Q: What chemical problem does this site on Bacillus exosporium protein D pose for a nanobody?

A: Its strands and loops are rich in threonine, serine and glutamine, mixed with a few charged and hydrophobic residues. A binder must cover the nonpolar patches while replacing the hydrogen bonds that polar groups lose when water is displaced. All structures and binding effects here are computed, so they may be mistaken.

Q: These are the starting sequences, each numbered sequentially rather than by an antibody scheme.

Target: MSVFLETTAPQTVFEDFTNNHNKTLIQLFVVGMSAPVQVTILTRRSSVPITTTLQPVQTKIFQVEDFQSLTLTKQEGSTSVVSLFVQKTFCIYCNDNNDSCDEYYHECN

Nanobody: DVQLQESGGGLVQAGGSLRLSCAASGSVSNFVFMGWWRQAPGKEREFVARILNTGGTYLADSVKGRFTISIDSAENTLALQMNRLKPEDTAVYYCFAYYLSDYWGQGTQVTVSS

This is the structural model for those sequences.
């Protein structure tokens, strides 16, 4: 998925609404000729954001728990193009009685 | 440069309510998120609540169900509604905003008497 950032306004490009425990893999690549992009990742595990700045032709991969949001903020310059891959993993527990499957907080290996 | 100014602090009896406000020099929608931190005498500054520019919120466990964070776009302010206040909520409350870097207000005193 490609995200086009034309202004320096912050753009939240992915947000979790489930509030469930999750493991989230995020891969970002800034296309050449782009202005640098600041990455801000918020989690429900810490009050402190994960922040970094990506330069053109730079790839970064993040693995986080309890992901809340991914925001991209272009720095001054040309339009930035960011290639985005996100994979979320949930642990789901279903009881043995086949009554229902609940989205359930569970540790995964 | 960004300037944040808190208001609405004061003295209140336990069980009471206060509403804090934070005015920003620029549009509140220009931040990634805004929030509130507090510091009691002799303690480290602790997180209270944050709100994303998309409306998503996150509150500390100690204030969930009692405090509500919101943005008033018409007034260009961040607000913290504090209900069922306890003496342990006594602190200086700081407005906080994030855009490329951290911005902090000067703080407003909240005192909850028993």
């Amino acid at each position: 998925m490609s995200v086009f950032l034309e202004t320096t306004a912050p753009q939240t490009v992915f947000e979790d609404f489930t509030n469930n425990h999750n493991k989230t893999l995020i891969q970002l690549f800034v296309v050449g000729m782009s202005a640098p992009v600041q990455v801000t990742i918020l989690t429900r595990r810490s009050s402190v954001p994960i922040t970094t700045t990506l330069q053109p032709v730079q790839t970064k991969i993040f693995q986080v728990e309890d992901f809340q949001s991914l925001t991209l903020t272009k720095q001054e310059g040309s339009t930035s193009v960011v290639s985005l891959f996100v994979q979320k993993t949930f642990c789901i527990y279903c009881n043995d009685n086949n009554d229902s499957c609940d989205e359930y907080y569970h540790e995964c290996n | 440069d960004v300037q944040l100014q808190e208001s609405g602090g004061g003295l209140v009896q336990a069980g009471g309510s206060l509403r804090l406000s934070c005015a920003a020099s620029g549009s509140v929608s220009n931040f990634v998120f805004m929030g509130w931190w507090r510091q009691a005498p002799g303690k480290e500054r602790e997180f209270v609540a944050r709100i994303l520019n998309t409306g998503g919120t996150y509150l500390a466990d100690s204030v969930k169900g009692r405090f509500t964070i919101s943005i008033d776009s018409a007034e260009n302010t961040l607000a913290l509604q504090m209900n069922r206040l306890k003496p342990e909520d006594t602190a200086v409350y700081y407005c906080f905003a994030y855009y490329l870097s951290d911005y902090w207000g000067q703080g407003t005193q909240v005192t909850v008497s028993s």

Each variant mutates the reference, the best nanobody so far. What does F33S do?

A: Predicted affinity decreases sharply. In CDR1, F33 rests against target L42 and P49, and with serine the complex cannot be placed reliably. A small polar side chain probably leaves that hydrophobic patch uncovered.

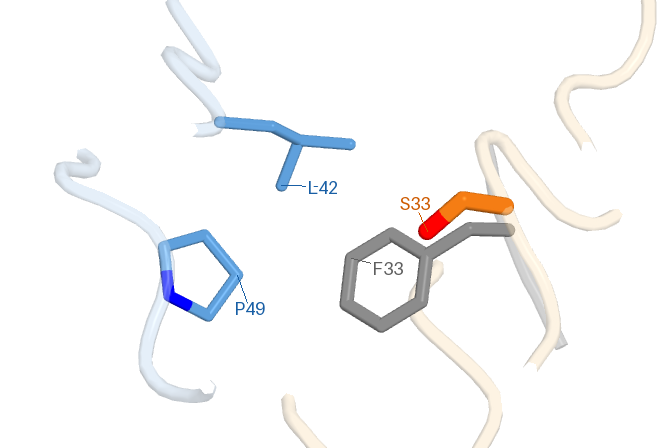
F33S beside target L42 and P49, with the old side chain gray, the new one orange and target residues blue. In every panel, a dashed line is a polar contact in that particular model; the text goes by what most predictions agree on, which may be fewer bonds.

Q: What about T54I/Y58R in CDR2?

A: The predicted effect is strongly negative. T54 touches target T12 and hydrogen-bonds to E15, while Y58 lies along target R44 and bonds to its backbone. No dependable pose emerges. Isoleucine lacks the hydroxyl, and arginine brings like charges together, so either could contribute.

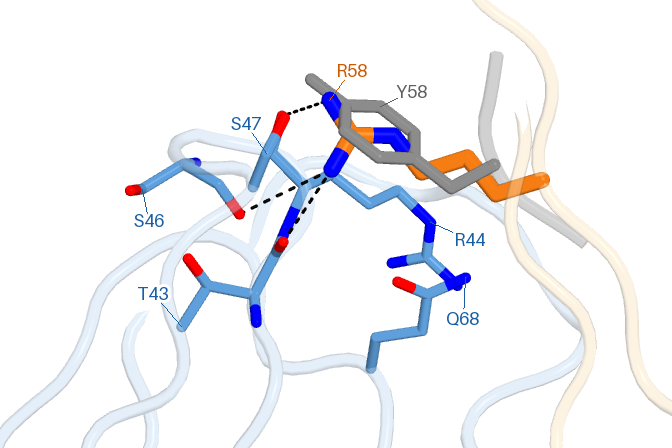
Y58R with target R44, S46 and Q68.

Q: And Y98W/L100Y in CDR3?

A: This pair is predicted to diminish binding. Y98 contacts target T40 and T51, and L100 contacts Q38 and T73. Both hydrogen-bond to Q38, L100 through its backbone. The larger side chains may crowd these strands, but the variant's pose is too uncertain to tell.

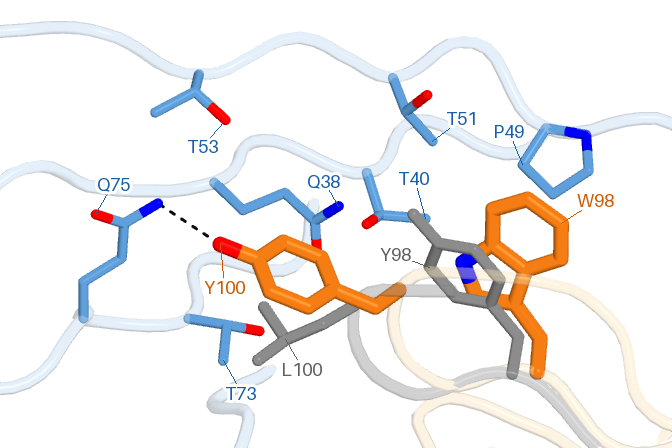
Y98W/L100Y with target Q38, T40, T51 and T73.

Q: How does F33M fare?

A: It ranks far lower in the predictions, without a trustworthy pose. Methionine is hydrophobic but flexible, which suggests that target L42 and P49 favor the broad, rigid face of a ring.

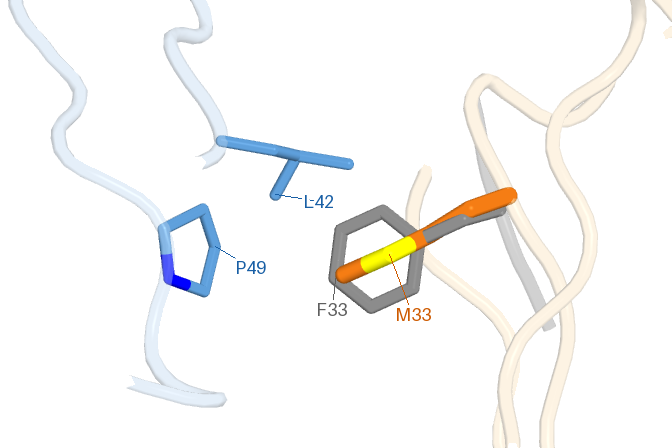
F33M with target L42 and P49.

Q: What happens with Y58Q?

A: Predicted affinity is about the same, and the reference stays. Like tyrosine, glutamine lies against target R44 and hydrogen-bonds to its backbone. An aromatic ring appears unnecessary here.

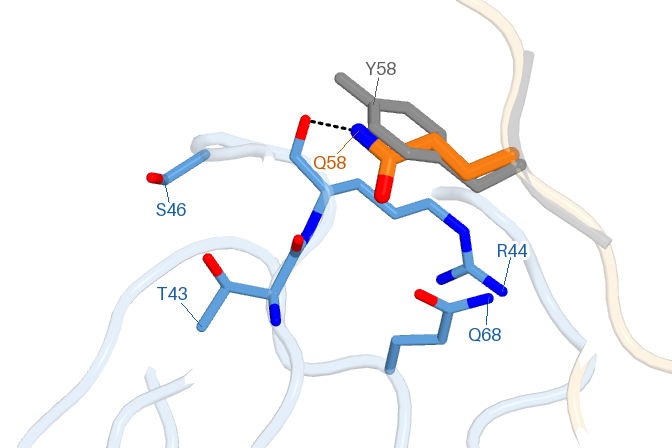
Y58Q with target R44 and its neighbors.

Q: What does R50E do?

A: The modelled interface deteriorates severely. R50, in CDR2, leans on target L42 and hydrogen-bonds to Q68 and the backbones of T43 and S46. Glutamate yields no reliable pose, plausibly because it is shorter and cannot donate hydrogen bonds to backbone carbonyls.

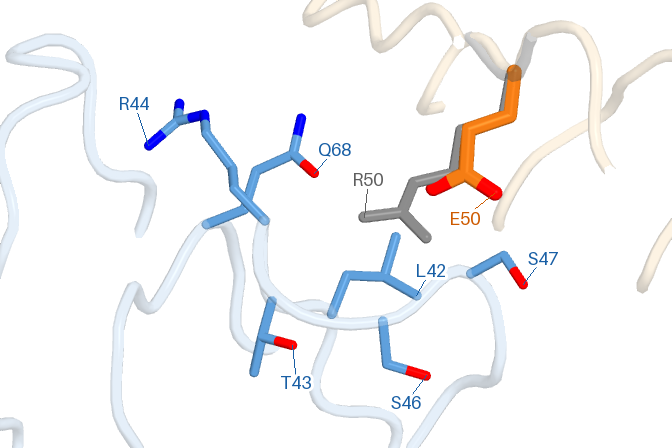
R50E laid onto the earlier design's pose, with target L42, T43, S46 and Q68.

Q: And F31L/Y58A?

A: Predicted affinity decreases, and the placement becomes uncertain. F31, in CDR1, only grazes target P10, whereas Y58 covers R44. Trimming to alanine could sacrifice that cover, but the leucine may matter too.

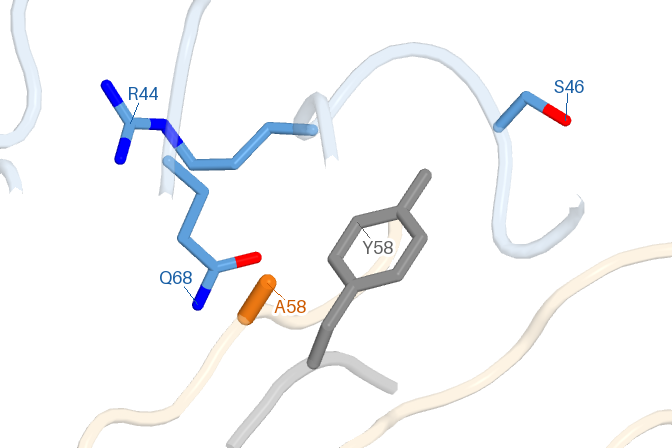
Y58A with target R44, S46 and Q68.

Q: How about G56S/L100I?

A: The predicted effect is neutral, so neither is kept. G56, in CDR2, only brushes target E15 and Q68. Serine adds a hydrogen bond to E15, and binder N53 gains one to target T12. Isoleucine, however, gives up L100's packing on T73 and backbone bond to Q38, barely reaching Q38 at all. Gains and losses may cancel.

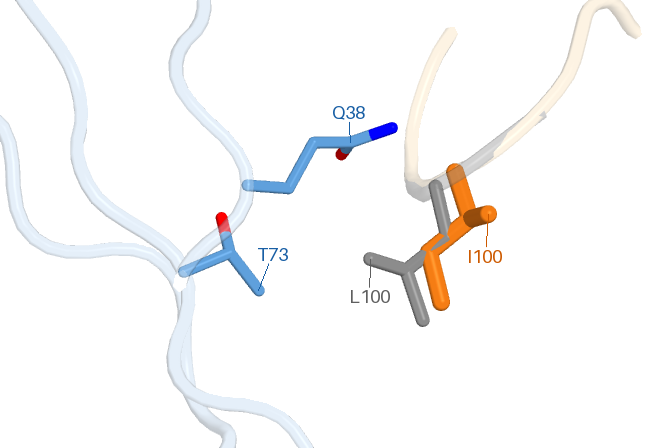
L100I with target Q38 and T73.

Q: What comes of R50H/Y98F?

A: The variant ranks lower, with no convincing modelled pose. Histidine probably cannot span R50's partners, target T43, S46 and Q68, and phenylalanine lacks the hydroxyl that bonds to target Q38. Their effects cannot be separated here.

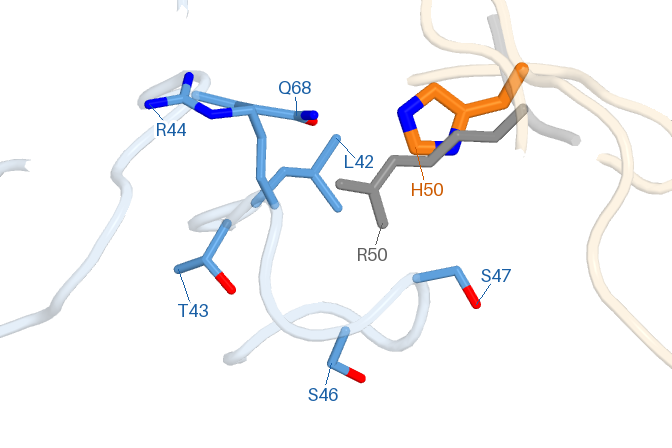
R50H with target L42, T43, S46 and Q68.

Q: And L52F/Y58N?

A: Predicted binding falls steeply, and the pose is unresolved. L52, in CDR2, sits against target L42, Q68 and S69, where a ring may be too bulky. Asparagine at 58 might also be too short to keep the contacts with target R44.

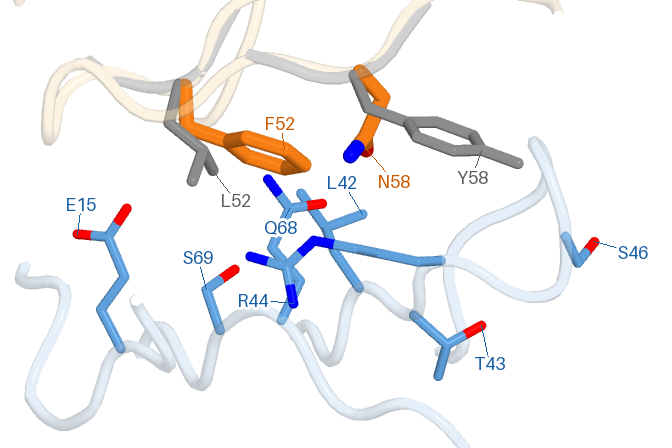
L52F/Y58N laid onto the earlier design's pose, with target L42, R44, Q68 and S69.

Q: What about F33L/Y58R?

A: The predicted effect is heavily negative, again with no credible pose. Leucine removes the ring from target L42 and P49, and arginine puts positive charge beside target R44. This fits the other results at 33, though neither mutation is isolated.

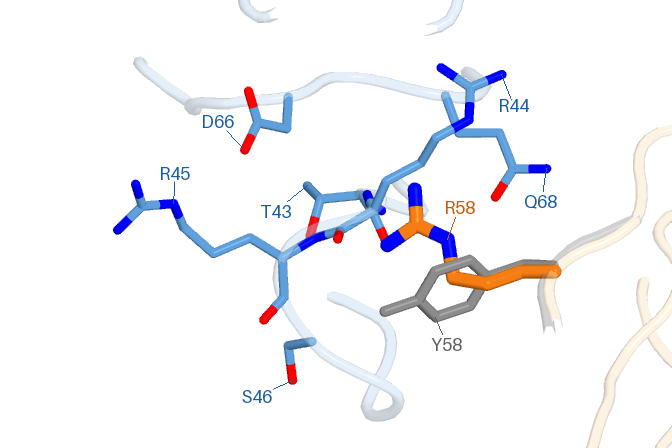
Y58R laid onto the earlier design's pose, with target R44, R45 and D66.

Q: What does T54I do alone?

A: It is predicted to diminish binding greatly, so it could account for the T54I/Y58R result by itself. The pose is unreliable, but isoleucine cannot hydrogen-bond to target E15 and is bulkier beside T12. Setting a hydrocarbon against a carboxylate is probably costly.

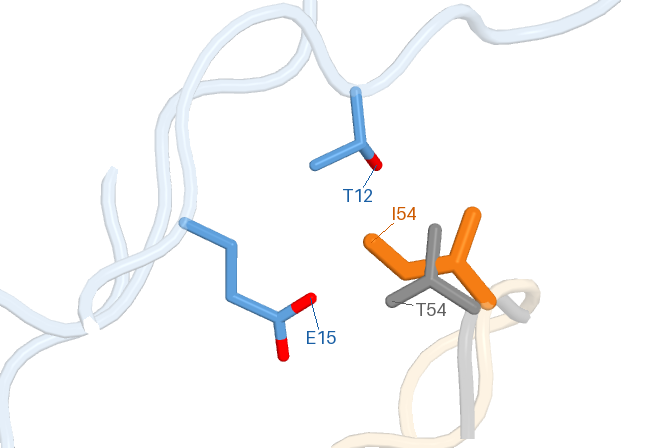
T54I with target T12 and E15.

Q: And R50Y?

A: Predicted affinity drops a long way, with no secure placement. A rigid ring with one hydroxyl seems unable to reproduce arginine's bonds to target T43, S46 and Q68. Every replacement at 50 lacks that combination of reach and donors.

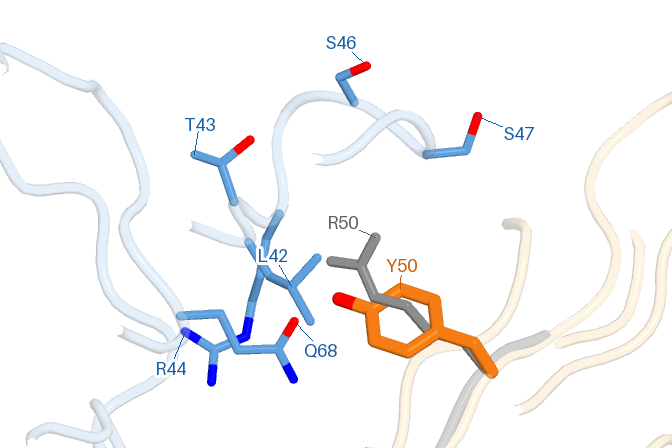
R50Y laid onto the earlier design's pose, with target L42, T43, S46 and Q68.

Q: How does Y58L fare?

A: Predicted affinity increases, and this becomes the reference. Leucine keeps the packing on target R44 but loses the hydrogen bond to its backbone. That bond is apparently dispensable, and leucine may suit the hydrocarbon stretch of arginine's side chain. The contacts alone do not explain its edge over tyrosine and glutamine.

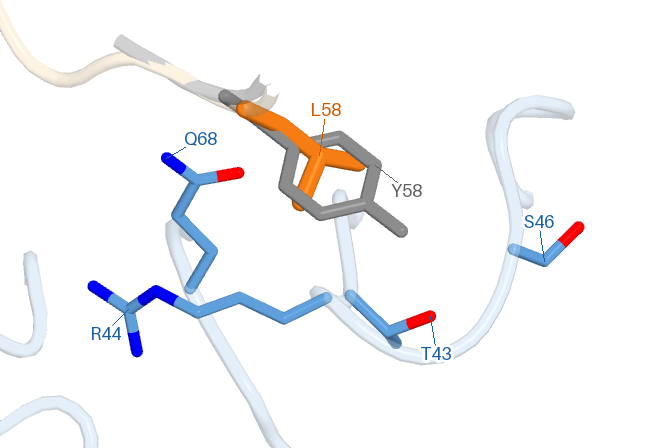
Y58L with target R44 and its neighbors.

Q: On that background, what does L100Y do?

A: The modelled interface deteriorates, so leucine stays. Tyrosine still packs on target Q38 and T73, reaches Q75 and hydrogen-bonds to the backbone of K74, but the binder's backbone bond to Q38 disappears. Accommodating the ring may shift CDR3 unfavorably. Added contacts do not guarantee a better prediction.

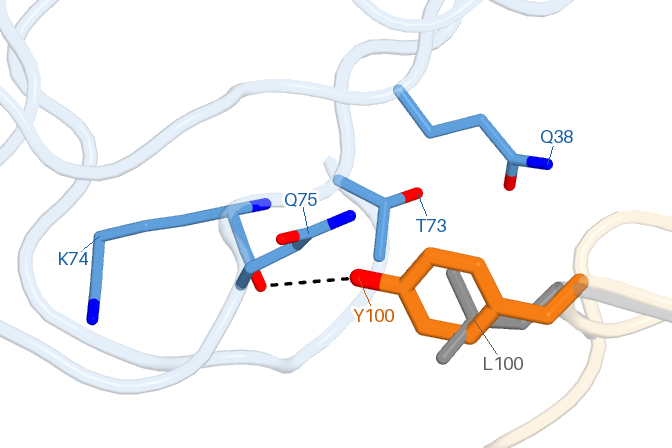
L100Y with target Q38, T73, K74 and Q75.

Q: What about L52N?

A: It is predicted to boost binding substantially and is carried forward. Leucine's packing on target L42, Q68 and S69 gives way to hydrogen bonds with E15 and S69, and neighboring binder N53 gains one to target T12. A compact amide likely suits this mostly polar spot because it supplies partners that leucine and phenylalanine cannot.

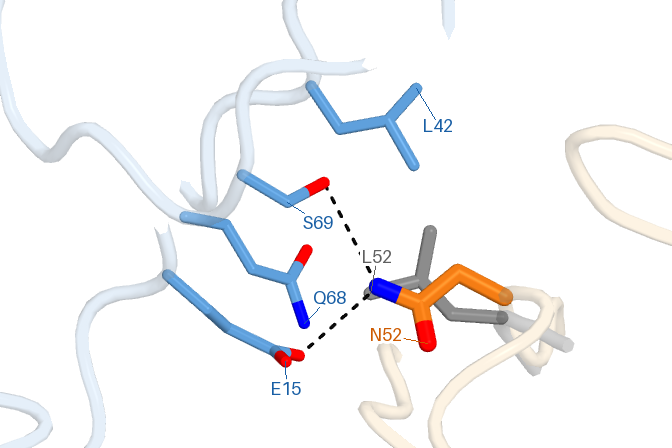
L52N with target E15, L42, Q68 and S69.

Q: And Y98F/Y99S?

A: The predicted effect is positive, and both join the reference. At 98, phenylalanine loses the hydrogen bond to target Q38, keeps T51 and picks up T40. At 99, serine gives up tyrosine's packing on target P10 and T73 and its bond to the T8 backbone, while its own backbone bonds to Q38. A slimmer CDR3 may settle better against the strands, though neither mutation can be credited alone.

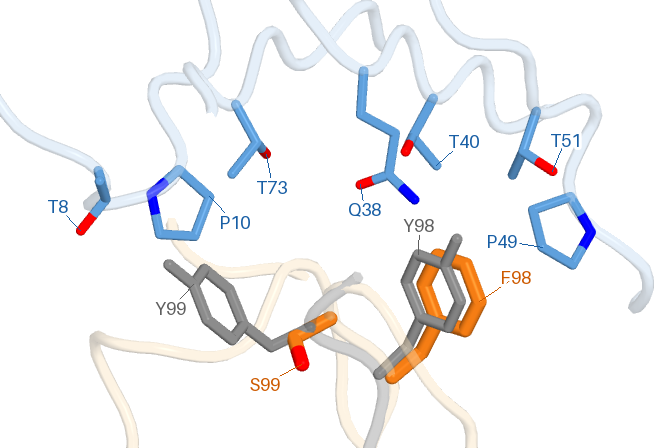
Y98F/Y99S with target T8, P10, Q38, T40, T51 and T73.

Q: What does G56R/L100G do?

A: The modelled interface improves, and both are kept. Where glycine hardly met the target, R56 lies across E15, F17 and Q68 and hydrogen-bonds to N19 and the backbone of D16. Binder T54 gains packing on E15, while N52 loses its bond to it. G100 retains only a faint touch of Q38, where leucine had packed. Arginine's reach and positive charge beside acidic residues plausibly drive the gain, but the mutations are only assessed together.

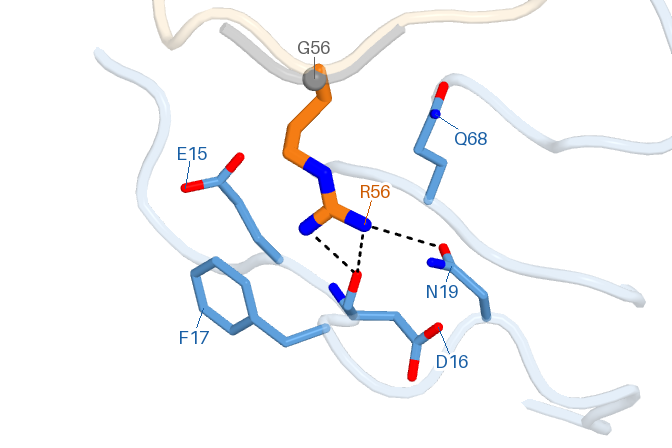
G56R with target E15, D16, F17, N19 and Q68.

Q: Which design is best overall?

A: The one carrying L52N/G56R/Y58L/Y98F/Y99S/L100G. It ranks far higher than the start, and its interface is predicted with confidence.

Final nanobody: DVQLQESGGGLVQAGGSLRLSCAASGSVSNFVFMGWWRQAPGKEREFVARINNTGRTLLADSVKGRFTISIDSAENTLALQMNRLKPEDTAVYYCFAFSGSDYWGQGTQVTVSS

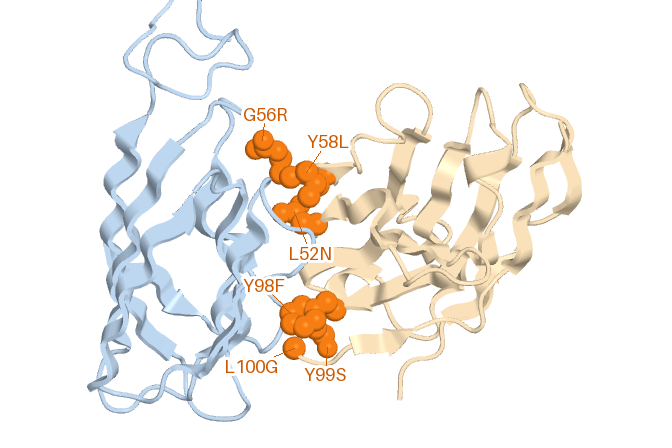
The final complex, with the target pale blue, the binder pale orange and side chains that differ from the start as orange spheres.

Q: What does this target want from a binder?

A: The predictions favor keeping F33's ring on target L42 and P49, R50's long hydrogen-bond donor at T43, S46 and Q68, and T54's hydroxyl at E15. Binder V32, on target P10, T40 and T71, and framework F47, on target S47, add packing but are never varied.

Elsewhere in CDR2, they favor a small amide at 52 facing target S69 and leucine at 58 against R44. With less certainty, since these come from paired mutations, they favor arginine at 56 reaching target E15 through N19, phenylalanine at 98 over T40, P49 and T51, and small residues at 99 and 100, with the backbone of 99 bonding to Q38.

They argue against serine or methionine at 33, glutamate or tyrosine at 50, isoleucine at 54 and tyrosine at 100. Overall, the predictions favor hydrophobic side chains on the target's nonpolar surfaces and hydrogen-bonding ones around its E15, Q68 and S69.